User: The target is a DUF1934 domain-containing protein from Lactococcus termiticola: MLDSKEEELIHNEFDGTFKKLSQGSALNYVNEEGEKVLLKFDESGLSMSRYTAEGALVMRFNRDLETQMKFPGLGPLELLTDQYHLDEARGLLSVHYRLAQKGQAFSSYQLNIHWGEQNV

The starting nanobody, numbered sequentially along its chain, is: QVQLQESGGGLVQAGGSLRLSCAASGTISSIDIMGWYRQAPGKEREFVATILSNGITNYADSVKGRFTISRDNAKNTVYLQMNSLKPEDTAVYYCAVINFRDTRGTLTDAYWGQGTQVTVSS

Predicted complex (target, then binder):
């Protein structure tokens, strides 16, 4: 998985499980903190769920709709998906998004996800 | 990697004031959220205040009107001005830096300082 800001690249790789669903796909992996992460995605959006000791943290991206997320000590954060490109045949998903609060953006990110079968 | 260095804790009488500082260093191009959390003995860590990169602030109800958070984006430093301190404000105060990007497969990345003790005597 690759997450980058305009001039920054961050690259991570995890072993995980891919499953095709009746609608869309799911990826599961364990992150560096030992937490389960669940990705569910289709042509319209991506849901990323991180299961922590304090509960689930969820980020939802939708190509057509604004979504919201919560973080402890913060009011609702608005998640604005500027671009959403899924190439399932090649195992690629690219999401450009911004975070805002009360209609005022404070961050901008690009998330790139690549998955494929590994030699097992 | 982000390193946080806190300062300004100590012992103060009830009704007094303290100013906490926390500087973030390391590989940082920008920081979405800086904030303060605290943990009293035998309690869970609790939210105190946050400030977003665009200046929006959030406060716990227990500190509103008494505490003021601010940040200097050029120095990647967050401050907490604590006025009208009460014995129940006694805790270890932790600086936090929070980004909503996938740096370690986490979707959100949080870095914590070592904590600074604040003790308010009656």
């Amino acid at each position: 998985m690759l997450d980058s800001k305009e001039e920054e690249l961050i690259h991570n790789e995890f072993d995980g499980t891919f499953k095709k669903l009746s609608q869309g796909s799911a990826l599961n992996y364990v992150n560096e903190e030992g937490e389960k992460v669940l990705l569910k995605f289709d042509e319209s959006g991506l849901s990323m769920s991180r299961y922590t000791a304090e509960g689930a943290l969820v980020m939802r991206f939708n190509r057509d709709l604004e979504t919201q997320m919560k973080f402890p000590g913060l009011g609702p954060l608005e998640l604005l998906t500027d671009q959403y490109h899924l190439d399932e045949a090649r195992g690629l998903l690219s999401v450009h998004y911004r975070l805002a609060q009360k209609g005022q953006a404070f961050s901008s990110y690009q998330l790139n996800i690549h998955w494929g079968e590994q030699n097992v | 990697q982000v390193q946080l260095q806190e300062s300004g804790g100590g012992l103060v009488q009830a009704g007094g004031s303290l100013r906490l500082s926390c500087a973030a260093s390391g590989t940082i191009s920008s920081i979405d959220i800086m904030g303060w959390y605290r943990q009293a003995p035998g309690k869970e860590r609790e939210f105190v205040a946050t400030i977003l990169s665009n200046g929006i602030t959030n406060y716990a109800d227990s500190v509103k009107g008494r505490f003021t958070i601010s940040r200097d984006n050029a120095k990647n430093t967050v401050y907490l001005q604590m006025n009208s301190l009460k014995p129940e404000d006694t805790a270890v105060y932790y600086c936090a830096v929070i980004n909503f990007r996938d740096t370690r497969g986490t979707l959100t990345d949080a870095y914590w300082g070592q904590g600074t003790q604040v003790t308010v005597s009656s």

Where does it sit?

Advisor: Its CDR3 lies across target strands bearing M48, R50, M59, L99 and Y109. CDR2 meets the target's Q101 and F106, while the framework touches the target loop from P72 to L74. Every structure and outcome here is computed, and none is measured.

User: What does T50->A do in CDR2?

Advisor: The threonine rests against target L74, and replacing it is predicted to help. Alanine only grazes L74, but binder F47 now packs there, and binder N58 hydrogen-bonds to the backbone of target G75. The smaller side chain probably lets this loop settle closer. This design becomes the baseline.

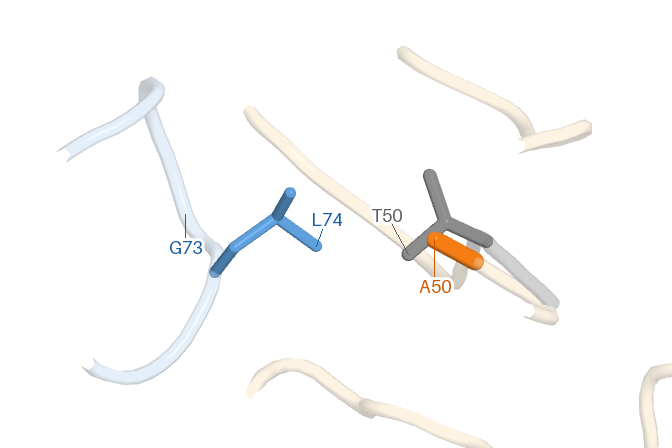
T50->A beside target G73 and L74, with the old side chain gray, the new one orange and the target blue. In every panel, a dashed line is a polar contact in that particular model; some don't hold up in repeat predictions, and the text doesn't count them.

User: How about I56->V with D102->T?

Advisor: In CDR2, I56 leans on target Q104; in CDR3, D102 only brushes target I10, N12, Y29 and L111. Predicted affinity holds steady, so neither change is kept. Valine loosens the Q104 contact while threonine reaches target M48 and M59, so a loss and a gain may cancel.

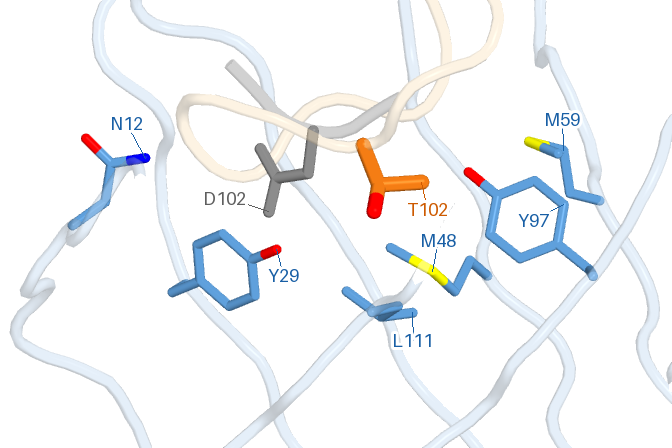
D102->T among target N12, Y29, M48, M59 and L111.

User: And N58->S in CDR2?

Advisor: N58 packs against target L74 and hydrogen-bonds to target Q101 and the G75 backbone. Predicted affinity falls, and the baseline stands. Serine makes neither bond, probably because it is too short to reach.

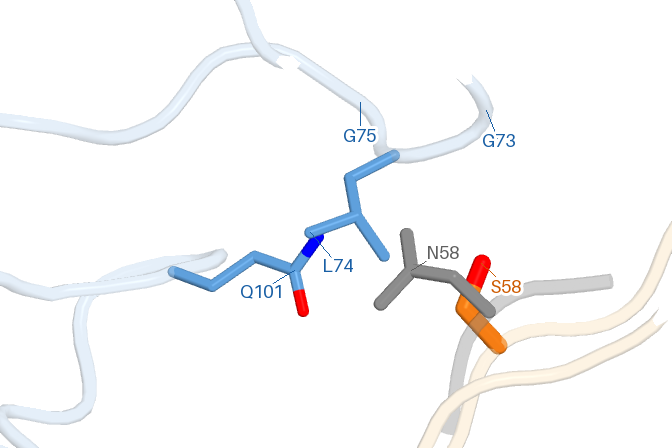
N58->S near target L74, G75 and Q101.

User: What happens with R101->N in CDR3?

Advisor: The arginine lies against target Y109. The prediction is essentially unchanged, and arginine stays. Asparagine keeps that contact, suggesting that it needs no positive charge.

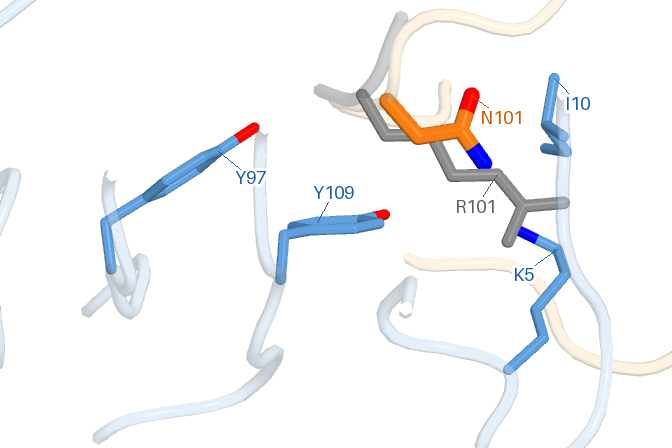
R101->N with target I10, Y97 and Y109.

User: What about S30->N in CDR1?

Advisor: S30 makes only glancing contact with target K5. The design comes out level and is set aside. Asparagine finds no lasting partner, and there was apparently little to lose.

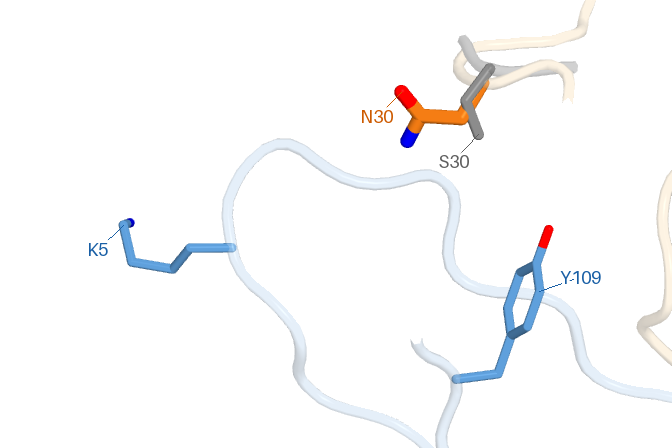
S30->N near target K5 and Y109.

User: And S30->P?

Advisor: Replacing the same lightly engaged serine leaves predicted affinity about where it was. Proline has no stable target contact either, and the loop seems to tolerate its rigidity. Serine remains.

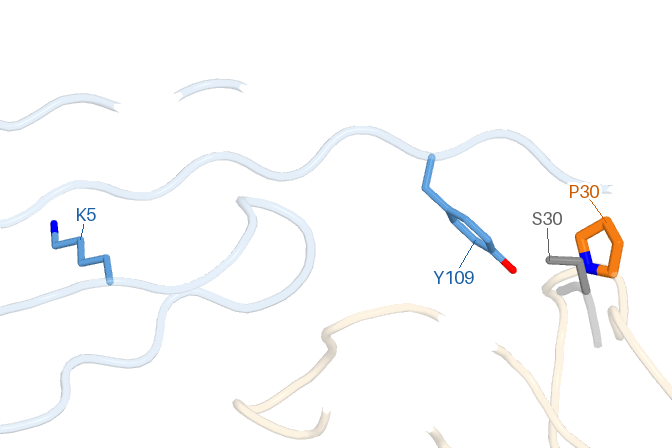
S30->P near target K5 and Y109.

User: How does F100->W fare in CDR3?

Advisor: F100 nestles among target M69, F71, L77 and L99, with its backbone bonded to target Y97. The variant is predicted to bind worse and is dropped. Tryptophan keeps L99 but shifts toward target M59 and Y109, losing the other contacts. The larger ring probably fits this hydrophobic pocket poorly.

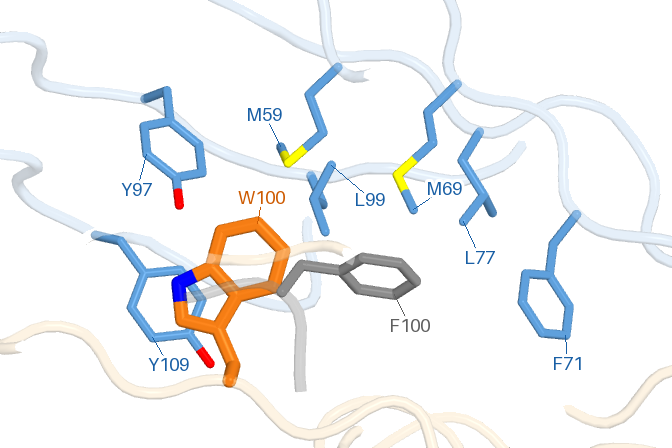
F100->W among target M59, M69, F71, L77, Y97, L99 and Y109.

User: What does R104->Q do in CDR3?

Advisor: The arginine forms a salt bridge with target E33, and touches target E32 through packing and a backbone hydrogen bond. Predicted affinity hardly moves, and the baseline stays. Glutamine only skims the area, so those contacts may be worth little, as is common for charge pairs exposed to water.

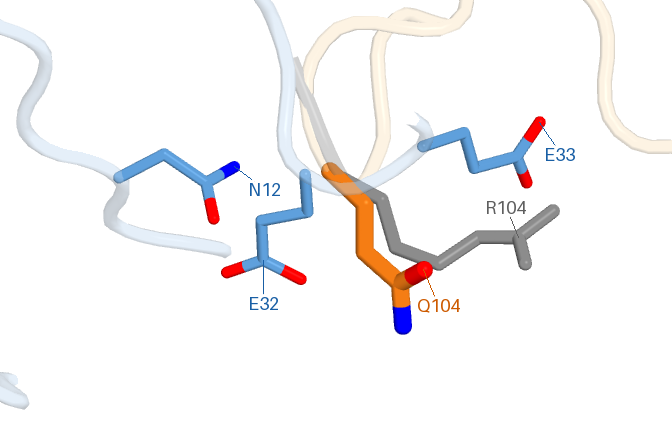
R104->Q near target N12, E32 and E33.

User: What about L52->M with S53->R, both in CDR2?

Advisor: L52 packs against target Q101 and F106, and S53 hydrogen-bonds to the F106 backbone. Together the changes are expected to hurt, and neither is kept. Arginine preserves that bond and adds a salt bridge to target D3, but methionine loses Q101, and binder N58 lets go of target G75. Poorer packing may outweigh the new charge pair, though this step cannot separate the changes.

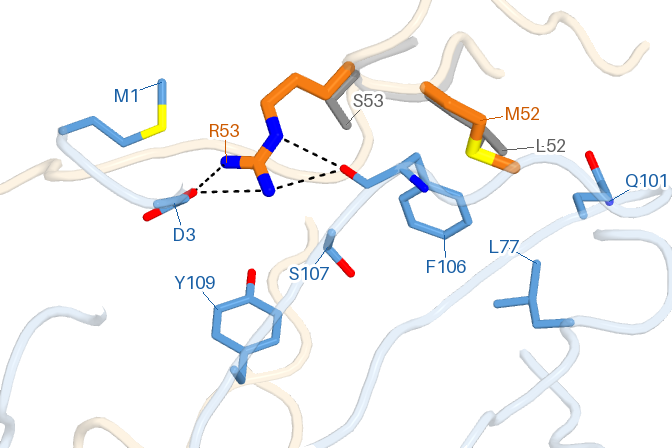
S53->R and L52->M with target D3, Q101, F106 and S107.

User: And N58->M with G105->T?

Advisor: N58 has its hydrogen bonds to target G75 and Q101, while the backbone of G105, in CDR3, bonds to target Y29. The pair comes out behind in the prediction and is discarded. Methionine still touches target L74 but cannot replace the amide's bonds. Threonine loses the Y29 bond, perhaps because the loop needs glycine's flexibility. Either change could be responsible.

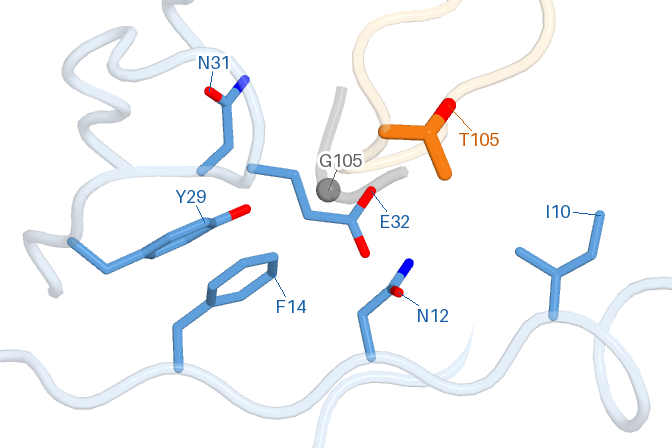
G105->T near target N12, Y29, N31 and E32.

User: How does L107->V do in CDR3?

Advisor: The leucine sits on target M48 and M59. Predicted binding is much the same, so leucine stays. Valine retains both methionines and also touches target R50, suggesting that a smaller hydrophobic group can cover this patch.

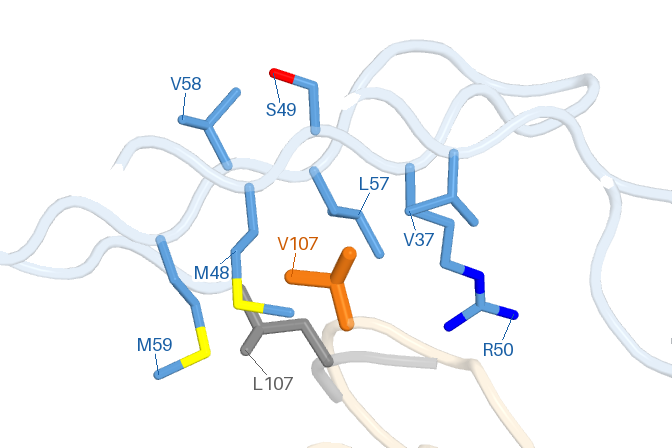
L107->V against target M48, R50 and M59.

User: What about L52->V?

Advisor: The leucine spans target Q101 and F106. With valine, predicted affinity decreases, so the baseline holds. Only the F106 contact remains, and binder N54 and N58 lose hydrogen bonds to the target backbone at A105 and G75. Methionine also lost Q101, so leucine's particular shape probably helps seat CDR2.

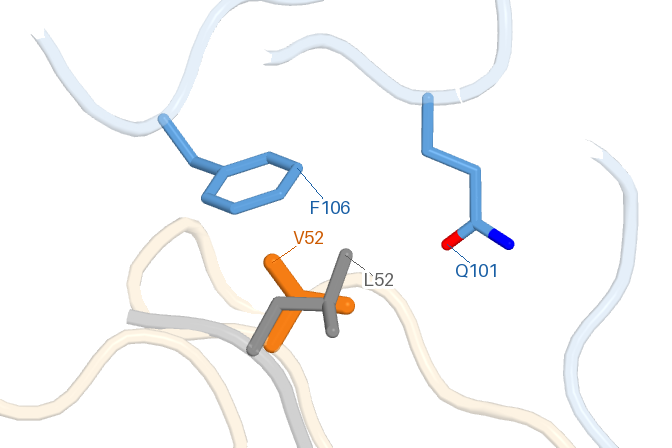
L52->V beside target Q101 and F106.

User: And R101->Q?

Advisor: This arginine rests on target Y109, and replacing it makes no real difference in the prediction. Glutamine touches target I10 as well as Y109, again suggesting that the charge is dispensable. It is not carried forward.

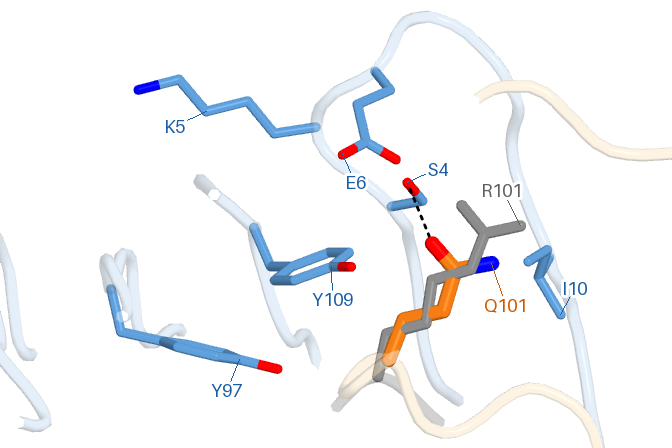
R101->Q with target I10, Y97 and Y109.

User: What happens when N58->S is paired with T106->N?

Advisor: N58 links target L74, G75 and Q101, and T106, in CDR3, packs against target N31 and R50. The combination is predicted to bind worse and is left out. The new asparagine hydrogen-bonds to N31 and stays on R50, but serine has no lasting contact. Since N58->S alone was predicted to hurt, it is the likelier cause.

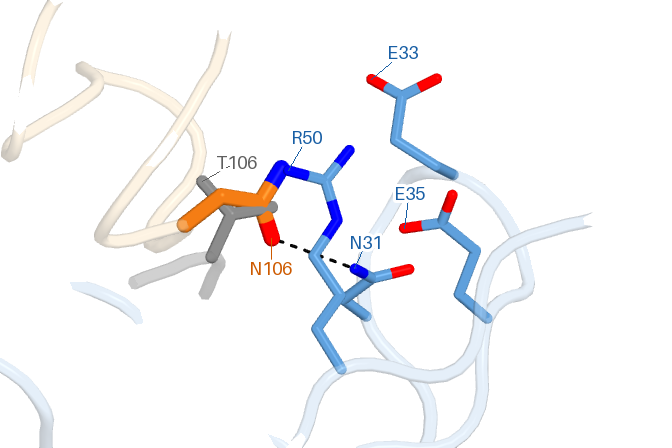
T106->N near target N31, E33 and R50.

User: What does D102->W do?

Advisor: The aspartate lies loosely near target I10, N12, Y29 and L111. Predicted affinity rises. Tryptophan packs against target M48 and L111 and hydrogen-bonds to target N12. It probably fills a largely hydrophobic space that suits a charged group poorly and that the earlier threonine was too small to fill. This is the new baseline.

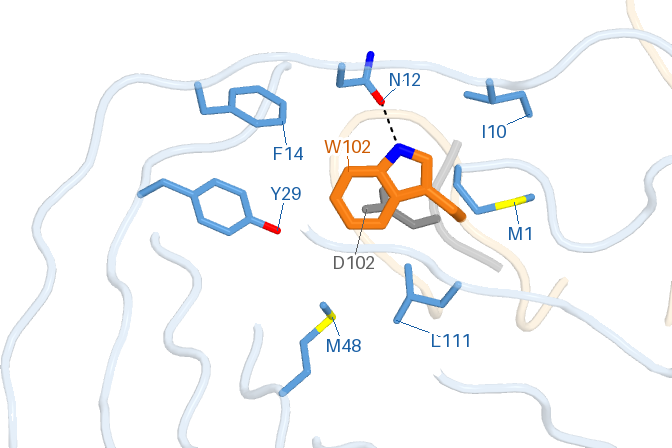
D102->W among target I10, N12, Y29, M48 and L111.

User: How about T106->Q with D109->W in CDR3?

Advisor: In this baseline, T106 packs against target R50, which binder D109 only grazes. The pair comes out even in the prediction and is not adopted. Glutamine hydrogen-bonds to target N31 and R50, and tryptophan rests on target E33. Meanwhile binder W102 loses its bond to target N12, and binder R104 switches its salt bridge from E33 to E32. Contacts seem to be traded with no net benefit.

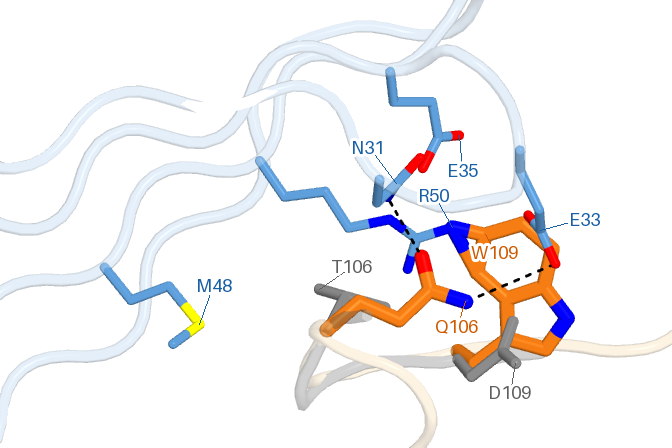
T106->Q and D109->W with target N31, E33 and R50.

User: And R101->Y?

Advisor: The arginine now has a salt bridge to target D3, besides packing against target I10 and Y109. Predicted affinity is about the same, and the baseline is retained. Tyrosine keeps the packing without the bridge, so this position appears to accept quite different side chains.

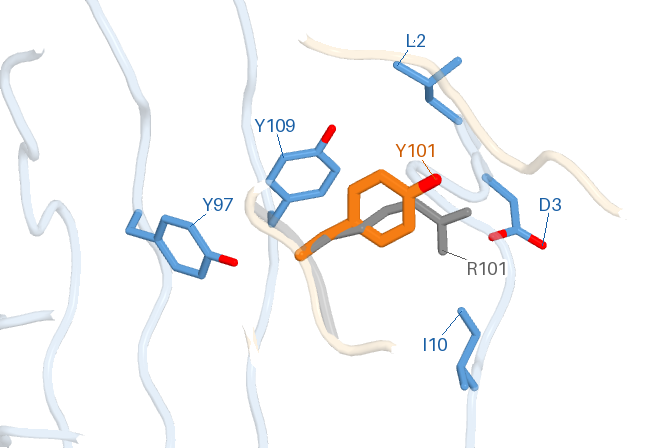
R101->Y near target D3, I10 and Y109.

User: What about N99->T with L107->F in CDR3?

Advisor: N99 has no stable target contact, while L107 now touches target M48, M59, F61 and L111. The pair comes out ahead in the prediction and becomes the baseline. Phenylalanine covers target M48, L57, V58 and M59, and its backbone bonds to target R50. Binder W102 gains target L39 but loses its N12 bond. Threonine just brushes target Y109. The ring's broader packing is a plausible reason, but neither change is tested alone, and threonine could help shape the loop.

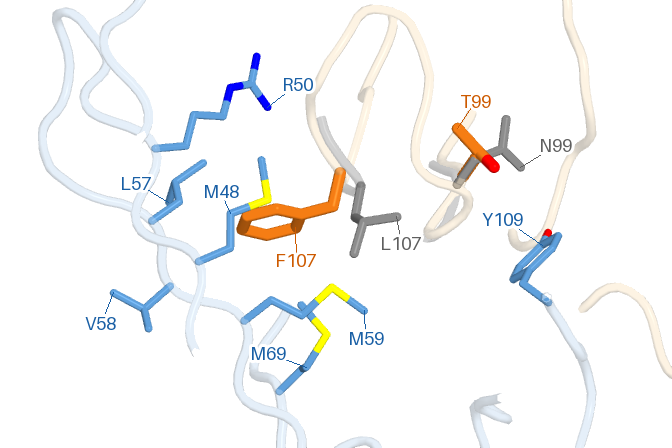
L107->F and N99->T with target M48, R50, L57, V58, M59 and Y109.

User: Which design is best overall?

Advisor: The one carrying T50->A, N99->T, D102->W and L107->F. It is predicted to bind far better than the start, with a confidently modelled interface.

Its sequence is: QVQLQESGGGLVQAGGSLRLSCAASGTISSIDIMGWYRQAPGKEREFVAAILSNGITNYADSVKGRFTISRDNAKNTVYLQMNSLKPEDTAVYYCAVITFRWTRGTFTDAYWGQGTQVTVSS

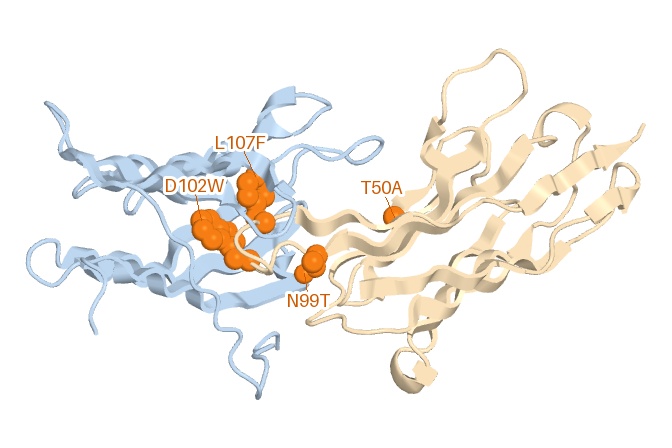
The whole final complex, with the target pale blue, the binder pale orange and side chains that differ from the start as orange spheres.

User: What does this target want from a binder?

Advisor: The predictions favor well-fitted hydrophobic side chains on CDR3. That means phenylalanine at binder position 100 for the pocket of target M69, L77 and L99, and tryptophan at 102 against target L39, M48, F61 and L111. Position 107 suits a hydrophobic group over target M48 and M59, with phenylalanine favored alongside threonine at 99. Backbone hydrogen bonds to target Y29, R50 and Y97 appear to anchor the loop.

In CDR2, they favor a small residue at 50 beside target L74, leucine at 52 across target Q101 and F106, and asparagine at 58 to bond with Q101. Binder positions 30, 101 and 104 tolerate the replacements tried, and their salt bridges, where present, add little predicted affinity.

The predictions argue against enlarging binder F100 to tryptophan, shortening L52 or giving up the amide of N58. Replacing binder G105 also calls for caution, though that evidence comes only from a paired change.